# Changes to a nanobody against a Pseudomonas immunoglobulin-like domain

The target was the bacterial spore germination immunoglobulin-like domain-containing protein from Pseudomonas.

Target sequence: MENDSSKPESDSIVLVPTPLIQNLKEGDKVAADFVIRGWASPYGAVVVVENSNAPYQQFGTAPVTSPTEWEFSLSKHSMGPGSYKISAYTHSGPQISHPTNPLSFEVI

Starting nanobody, numbered sequentially along the chain: EVQLVESGGGVVQPGGSLRLSCAASGFTSEIYVMYWYRQAAGIERELIASIPFRGLTWYVKSVKGRFTISRDNSENTMYLQMNSLRAEDTGLYYCAKTELDSSDSSYYSETVDLYWGQGTLVTVSS

Backbone model:
Amino acid sequence: MENDSSKPESDSIVLVPTPLIQNLKEGDKVAADFVIRGWASPYGAVVVVENSNAPYQQFGTAPVTSPTEWEFSLSKHSMGPGSYKISAYTHSGPQISHPTNPLSFEVI
Amino acid sequence: EVQLVESGGGVVQPGGSLRLSCAASGFTSEIYVMYWYRQAAGIERELIASIPFRGLTWYVKSVKGRFTISRDNSENTMYLQMNSLRAEDTGLYYCAKTELDSSDSSYYSETVDLYWGQGTLVTVSS
Repeated sequence: MENDSSKPESDSIVLVPTPLIQNLKEGDKVAADFVIRGWASPYGAVVVVENSNAPYQQFGTAPVTSPTEWEFSLSKHSMGPGSYKISAYTHSGPQISHPTNPLSFEVI
Repeated sequence: EVQLVESGGGVVQPGGSLRLSCAASGFTSEIYVMYWYRQAAGIERELIASIPFRGLTWYVKSVKGRFTISRDNSENTMYLQMNSLRAEDTGLYYCAKTELDSSDSSYYSETVDLYWGQGTLVTVSS
């Protein structure tokens, strides 16, 4: 009878929390100088804002600052007028979060 | 059901190279993270690299610059290219995978299932 001694010590892993987007909702129309704002954890992590329509493309990243806030400037990431679908997730070293549900909005 | 199968381990001289593969099957989510861990005799298993379905790869300091994690999107296969191998890289190398889901609702840390392969042995010796 084989013992379970060769098995890794954990059958689970801990994720960091999914970032929250505070000031943008499904279907919003925003100006090109809009700044997405939100919460994420832990301090010092990085939020990745990705293009949900294109699996190879991220729009950019935003650092999580004290206390637990992040900001993502559309203009600084070249997101001009158009239709967008984004998702966000957090990286903290080897730890990652679930991504947010895809969110559609327009830049006018 | 779900399965992870590592291959590519072997005996190699210091300074040499090996490429490990991990074939995944039975998983259903397109949102996932895959990992490489290693375990030397008498010590705890160490996470050494990760590759999410998209986003940033990560490496532990001791392998960064020498090892490269990658995947073949069409084959459900992850790779670890190991260059400039050293005696301290000797150990059993495990691939692991977790599935994620999209969420708008979590403010706290969450524990998810982590699935393991059985390991492939890498020996770096003269």

All structures and outcomes here were predicted by computation, and none was tested experimentally.

1. With methionine in place of Trp58 and isoleucine in place of Thr98, the nanobody was predicted to bind far less strongly. Trp58 in CDR2 had rested on the target's Gly93 and Pro94, and Thr98 in CDR3 on its Ile13. The variant could not be placed reliably, perhaps because methionine lacks a flat ring to set against proline.

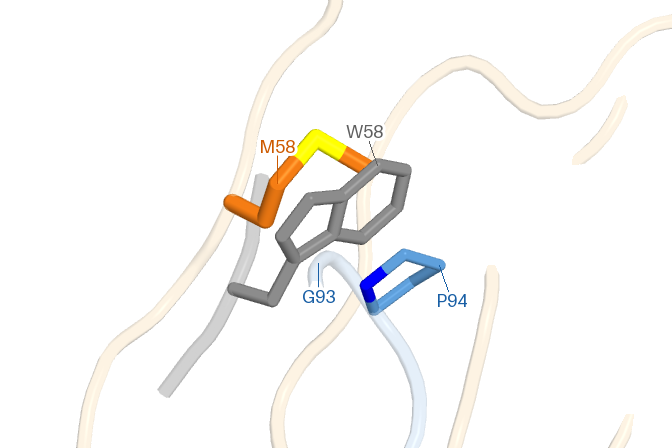
Methionine (orange) in place of Trp58 (gray), with target Gly93 and Pro94 (blue). In every panel, a dashed line is a polar contact in that particular model; a bond that most other predictions lack is treated as absent in the text.

2. Alanine in place of Ser103 and tyrosine in place of Glu110 were assessed together, and the model fell far short of the working design. Position 103 lost its backbone hydrogen bond to target Pro99, and position 110 its bond to target His98. Nearby bonds to target Asn101 also went, suggesting that this stretch of CDR3 had loosened.

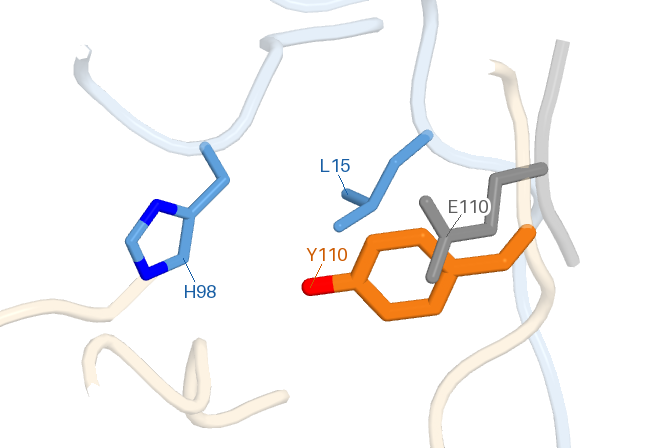
Tyrosine in place of Glu110, with target Leu15 and His98.

3. Glycine in place of Leu100 and histidine in place of Leu114 greatly weakened predicted affinity. Leu100 had lain against the target's Leu15 and His98, and Leu114 against its Ser12 and Ile13. No dependable complex emerged, plausibly because two nonpolar supports went at once.

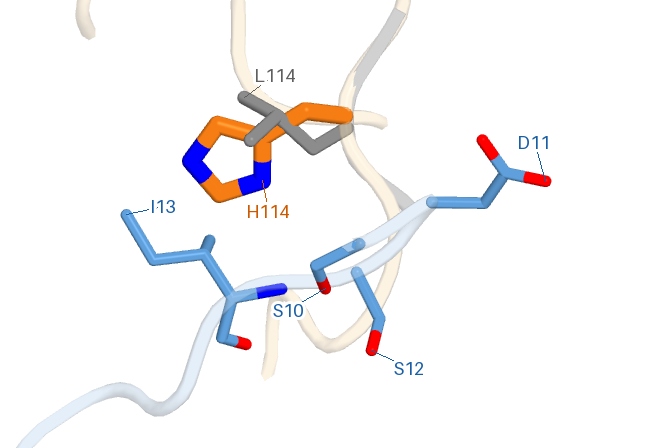
Histidine in place of Leu114, overlaid on the earlier pose, with target Asp11, Ser12 and Ile13.

4. Given tyrosine in place of Leu100 and aspartate in place of Ser106, the binder was expected to hold far more weakly. Its placement became uncertain. Ser106 had only grazed target Pro17 and Thr18, so the better-packed leucine seemed the likelier loss.

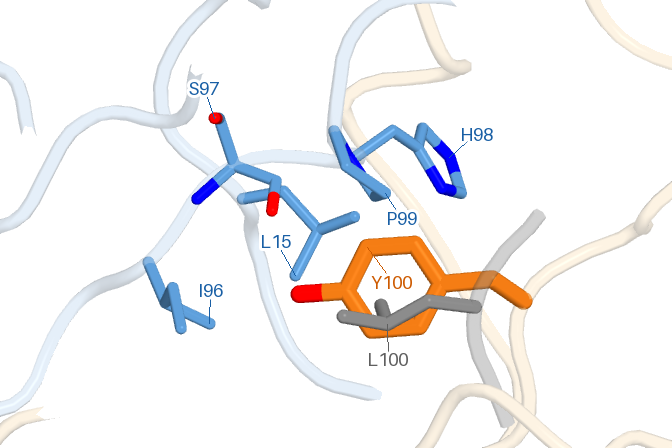
Tyrosine in place of Leu100, overlaid on the earlier pose, with target Leu15 and His98.

5. A model with threonine in place of Ser50, phenylalanine in place of Tyr108 and asparagine in place of Asp113 badly underperformed the working design. All three positions were marginal to the interface before and after. The binder's Ser102 and Asp104 lost hydrogen bonds to target Asn101, but the local contacts did not explain so large a drop.

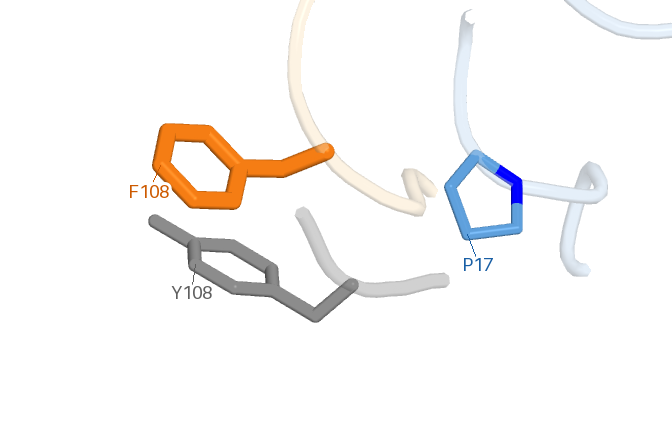
Phenylalanine in place of Tyr108, with target Pro17.

6. Histidine in place of Ser103, phenylalanine in place of Glu110 and valine in place of Leu114 sharply reduced computed affinity. The original residues had made backbone hydrogen bonds with target Pro99, Leu15 and Asp11, respectively. Without a trustworthy pose for the variant, the damage could not be traced.

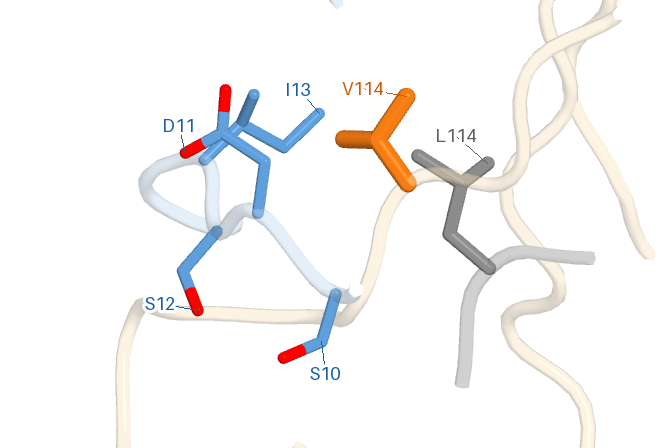
Valine in place of Leu114, with target Asp11, Ser12 and Ile13.

7. With valine in place of Ser103 and histidine in place of Asp113, binding was predicted to be stronger, and both changes entered the working design. Val103 packed against target Thr18 and His98, kept the backbone bond to Pro99 and added one to Asn101. His113 bonded to the backbone of target Asp11, where two acids had been neighbours. Better packing, less repulsion or both may have helped.

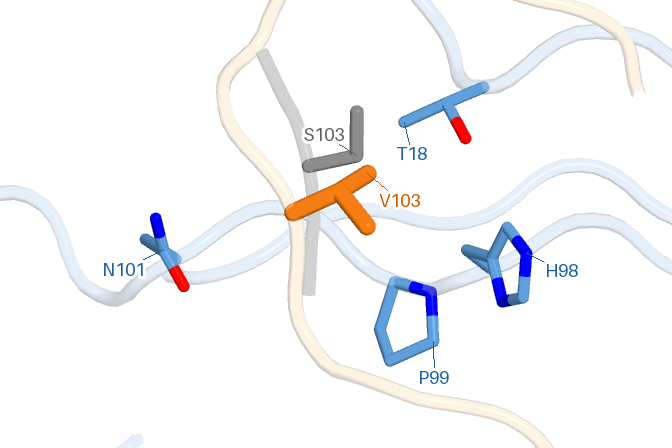
Valine in place of Ser103, with target Thr18, His98, Pro99 and Asn101.

8. Leucine in place of Ile31, tyrosine in place of Ser102 and aspartate in place of Tyr108 gave a model that outperformed the working design, and all three were kept. Tyr102 spread over target Pro99, Asn101 and Pro102, which serine had scarcely engaged. Leu31 stayed on target Pro99, while position 108 lost a backbone bond to target Thr18. A ring against prolines was the likeliest gain, though it was not tested alone.

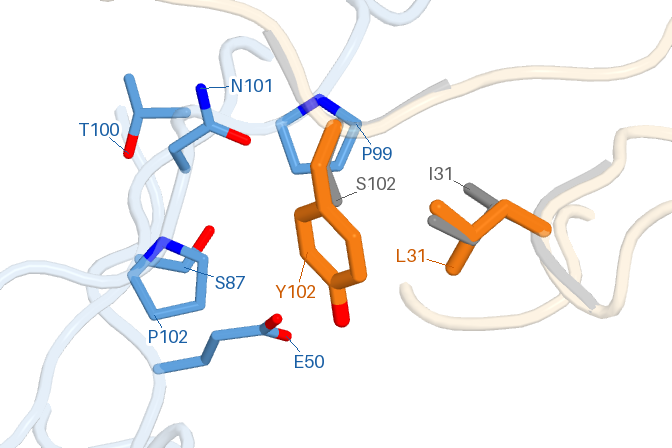
Tyrosine in place of Ser102 and leucine in place of Ile31, with target Pro99, Asn101 and Pro102.

9. Valine in place of Leu31 and aspartate in place of Val103 weakened predicted affinity. Val31 still met target Pro99. Asp103 kept the backbone bonds and hydrogen-bonded to target Thr18, but stopped packing against His98, and the binder's Arg54 lost its salt bridge to target Glu50. The new polar bonds may not have repaid the cost of partly burying a charge.

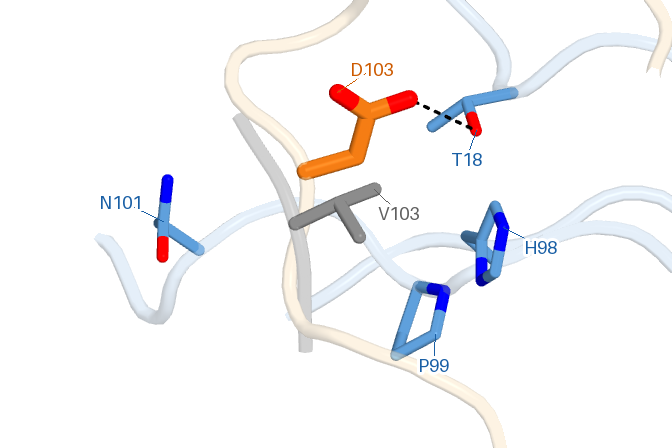
Aspartate in place of Val103, with target Thr18, His98 and Asn101.

10. Carrying tyrosine in place of Ser50 and leucine in place of Trp58, the nanobody was expected to bind far less well. Both positions had faced target Pro94, and no convincing pose remained. As in trial 1, losing tryptophan was suspect, although tyrosine could also have crowded the site.

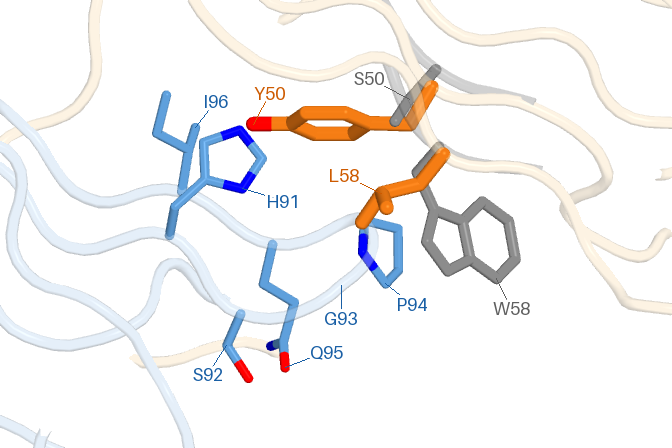
Leucine in place of Trp58 and tyrosine in place of Ser50, overlaid on the earlier pose, with target Gly93 and Pro94.

11. Modelled with phenylalanine in place of Val33, histidine in place of Ser106 and lysine in place of Val112, the binder underperformed the working design. Phe33 reached target Pro94 and Ile96, Lys112 added contact with target His98, and His106 remained peripheral. These contacts did not explain the decline, though lysine's charge may have sat poorly beside target Leu15.

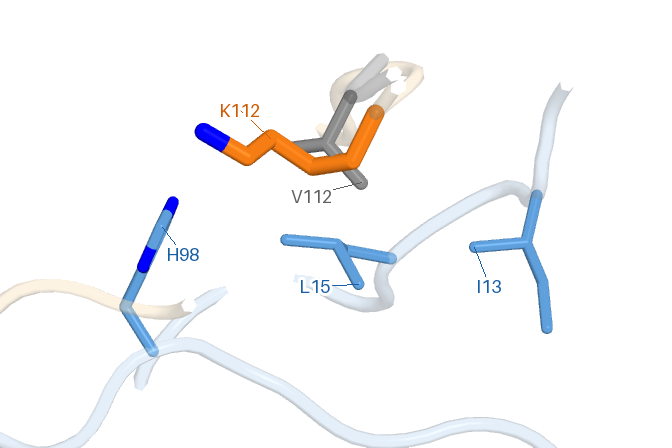
Lysine in place of Val112, with target Ile13, Leu15 and His98.

12. Isoleucine in place of Leu31, threonine in place of Arg54 and serine in place of Asp108 left computed affinity about the same and were not adopted. Positions 31 and 108 kept their contacts. Position 54 traded its salt bridge with target Glu50 for a hydrogen bond to Tyr89, suggesting that the bridge was replaceable.

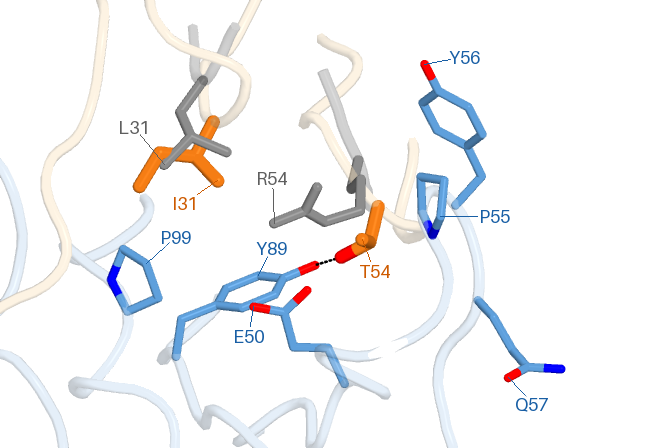
Threonine in place of Arg54 and isoleucine in place of Leu31, with target Glu50, Tyr89 and Pro99.

13. With tryptophan in place of Ser105 and phenylalanine in place of Ser109, predicted binding was about as strong, so the working design stood. Trp105 gained packing against target Trp39 but gave up hydrogen bonds to the target backbone at Pro19 and Ile21. Phe109 covered target Val14 and Val16 as well as Pro17. Gains and losses may have cancelled.

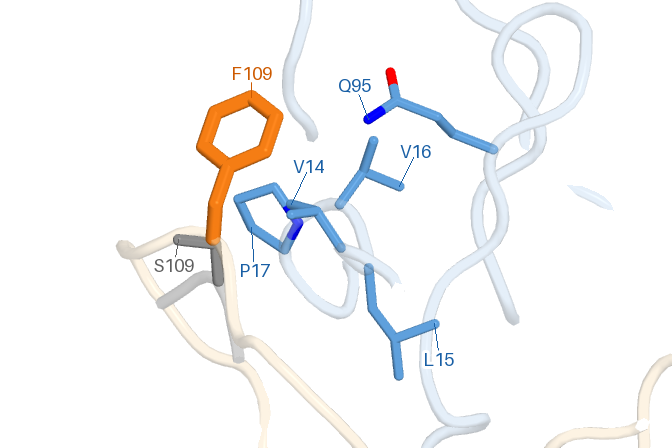
Phenylalanine in place of Ser109, with target Val14, Val16 and Pro17.

14. Tyrosine in place of Leu100 and aspartate in place of Ser109 produced a model far behind the working design. Tyr100 lay on target Ile96, His98 and Pro99 but no longer on Leu15, while Asp109 brought a charge against the target's nonpolar Val14 and Pro17. Either could have been costly.

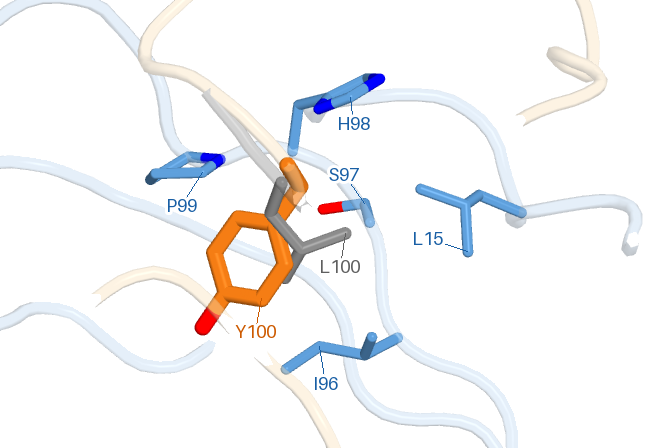
Tyrosine in place of Leu100, with target Leu15, Ile96, His98 and Pro99.

15. Tyrosine in place of Phe53 and lysine in place of Tyr107 made little difference to predicted affinity, and neither was retained. Position 53 moved from target Tyr56 to a hydrogen bond with Glu50. Lys107 kept contact with target Trp39 and exchanged Ala40 and Ser41 for Leu20, its long aliphatic stem perhaps standing in for the ring.

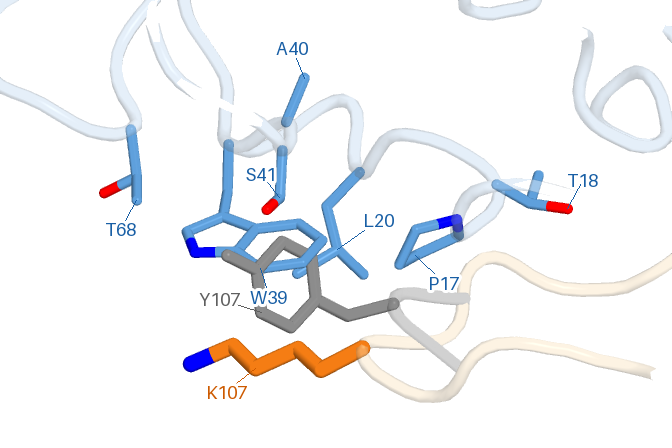
Lysine in place of Tyr107, with target Leu20, Trp39, Ala40 and Ser41.

16. Given phenylalanine in place of both Val33 and Ser109, the nanobody was expected to bind less strongly. Phe33 again met target Pro94 and Ile96, and Phe109 target Val14, Val16 and Pro17. Since Phe109 had been tolerated in trial 13 and Phe33 had accompanied the decline in trial 11, bulk at 33 was the likelier cause.

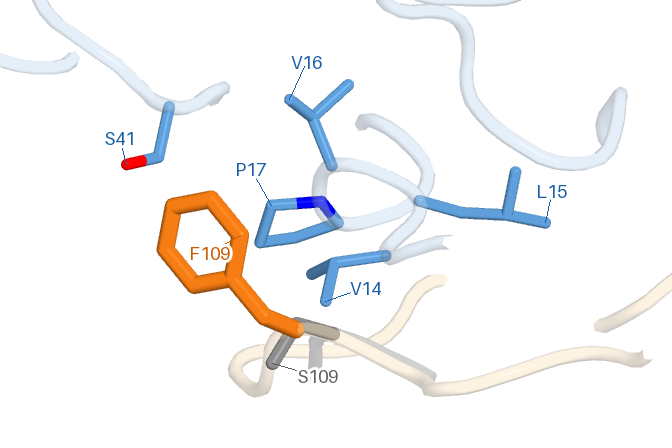
Phenylalanine in place of Ser109, with target Val14, Val16 and Pro17.

17. Leucine in place of Ser50, glycine in place of Ser105 and isoleucine in place of Val112 were assessed, and the model trailed the working design. Leu50 and Ile112 added packing, but Gly105 lost serine's bonds to the target backbone. The binder's Thr98 and Leu100 also came off target Ile13 and Leu15, respectively, possibly displaced by the larger Ile112.

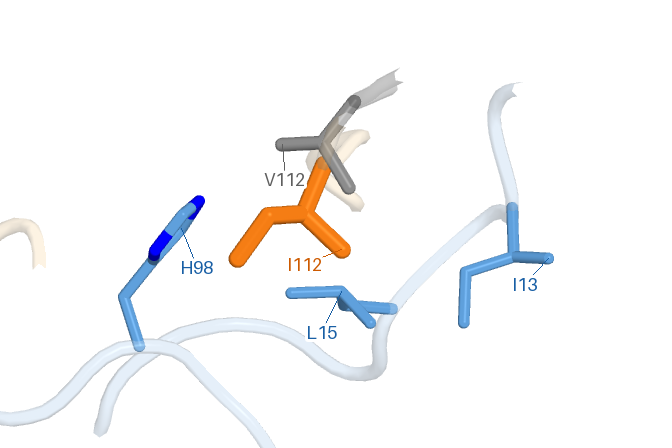
Isoleucine in place of Val112, with target Ile13, Leu15 and His98.

18. Alanine in place of Leu100, serine in place of Val103 and aspartate in place of His113 severely weakened computed affinity. Ala100 made no lasting contact, Ser103 only brushed target His98 and Pro99, and Asp113 bonded to target Ser12 instead of Asp11. Undoing trial 7 while shortening the leucine probably removed too much support around target His98.

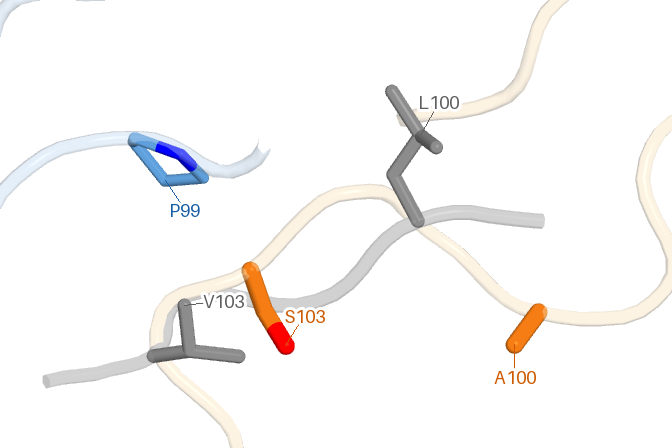
Serine in place of Val103 and alanine in place of Leu100, with target Pro99 and the old binder overlaid on the new pose.

19. With alanine in place of Pro52 and tyrosine in place of Ser109, the nanobody was predicted to bind more strongly, and both changes were kept. Tyr109 covered target Val14, Val16 and Pro17. Ala52 largely withdrew from target Ile96, while the binder's Phe53 settled against that residue and target Tyr89. Phenylalanine at 109 had made the same contacts without a net gain, so the CDR2 adjustment may have mattered too.

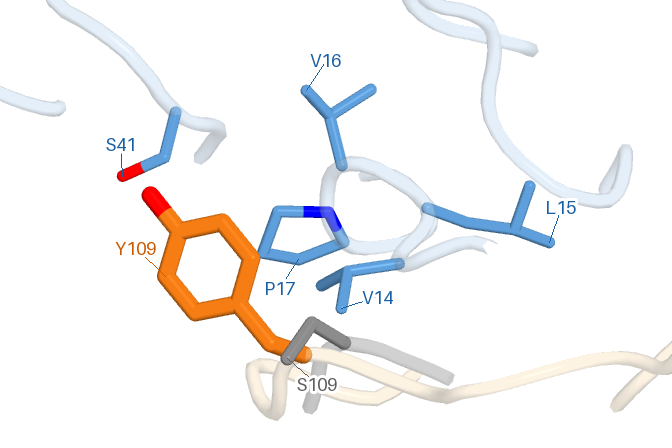
Tyrosine in place of Ser109, with target Val14, Val16 and Pro17.

The design from trial 19 was the best overall, with a confidently modelled interface and far better predicted binding than the start. It carried Leu31, Ala52, Tyr102, Val103, Asp108, Tyr109 and His113.

Final sequence: EVQLVESGGGVVQPGGSLRLSCAASGFTSELYVMYWYRQAAGIERELIASIAFRGLTWYVKSVKGRFTISRDNSENTMYLQMNSLRAEDTGLYYCAKTELDYVDSSYDYETVHLYWGQGTLVTVSS

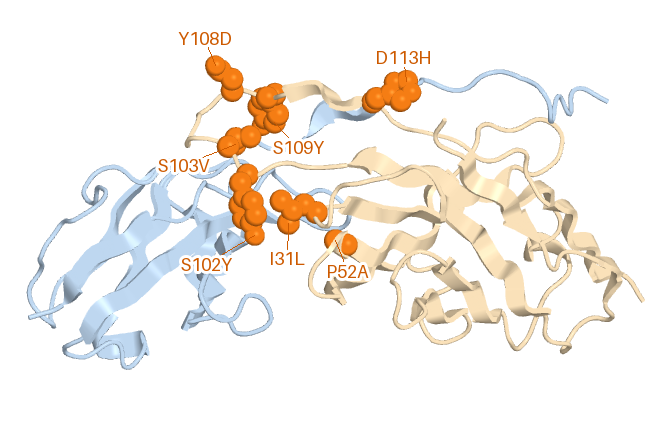
The final complex, with the target pale blue, the binder pale orange and side chains that differ from the start as orange spheres.

The predictions favored a binder whose CDR3 paired its backbone at 110, 112 and 114 with target Leu15, Ile13 and Asp11, while holding the target loop from His98 to Pro102. The preferred side chains were leucine at 100 against target Leu15 and His98, compact valines at 103 and 112, glutamate at 110 to bond with that histidine, histidine at 113 and leucine at 114. Aromatic rings appeared to suit the target's prolines, with binder Trp58 on Pro94, Tyr102 on Pro99 and Pro102, and Tyr109 on Pro17 and the nearby valines. Binder positions 53, 54 and 107 were more forgiving.

The models argued against replacing the binder's Trp58, Leu100, Glu110 or Leu114, adding bulk at 33 or 50, and putting charge at 103, 109 or 112. Because changes always came in groups, each of these preferences remained an inference.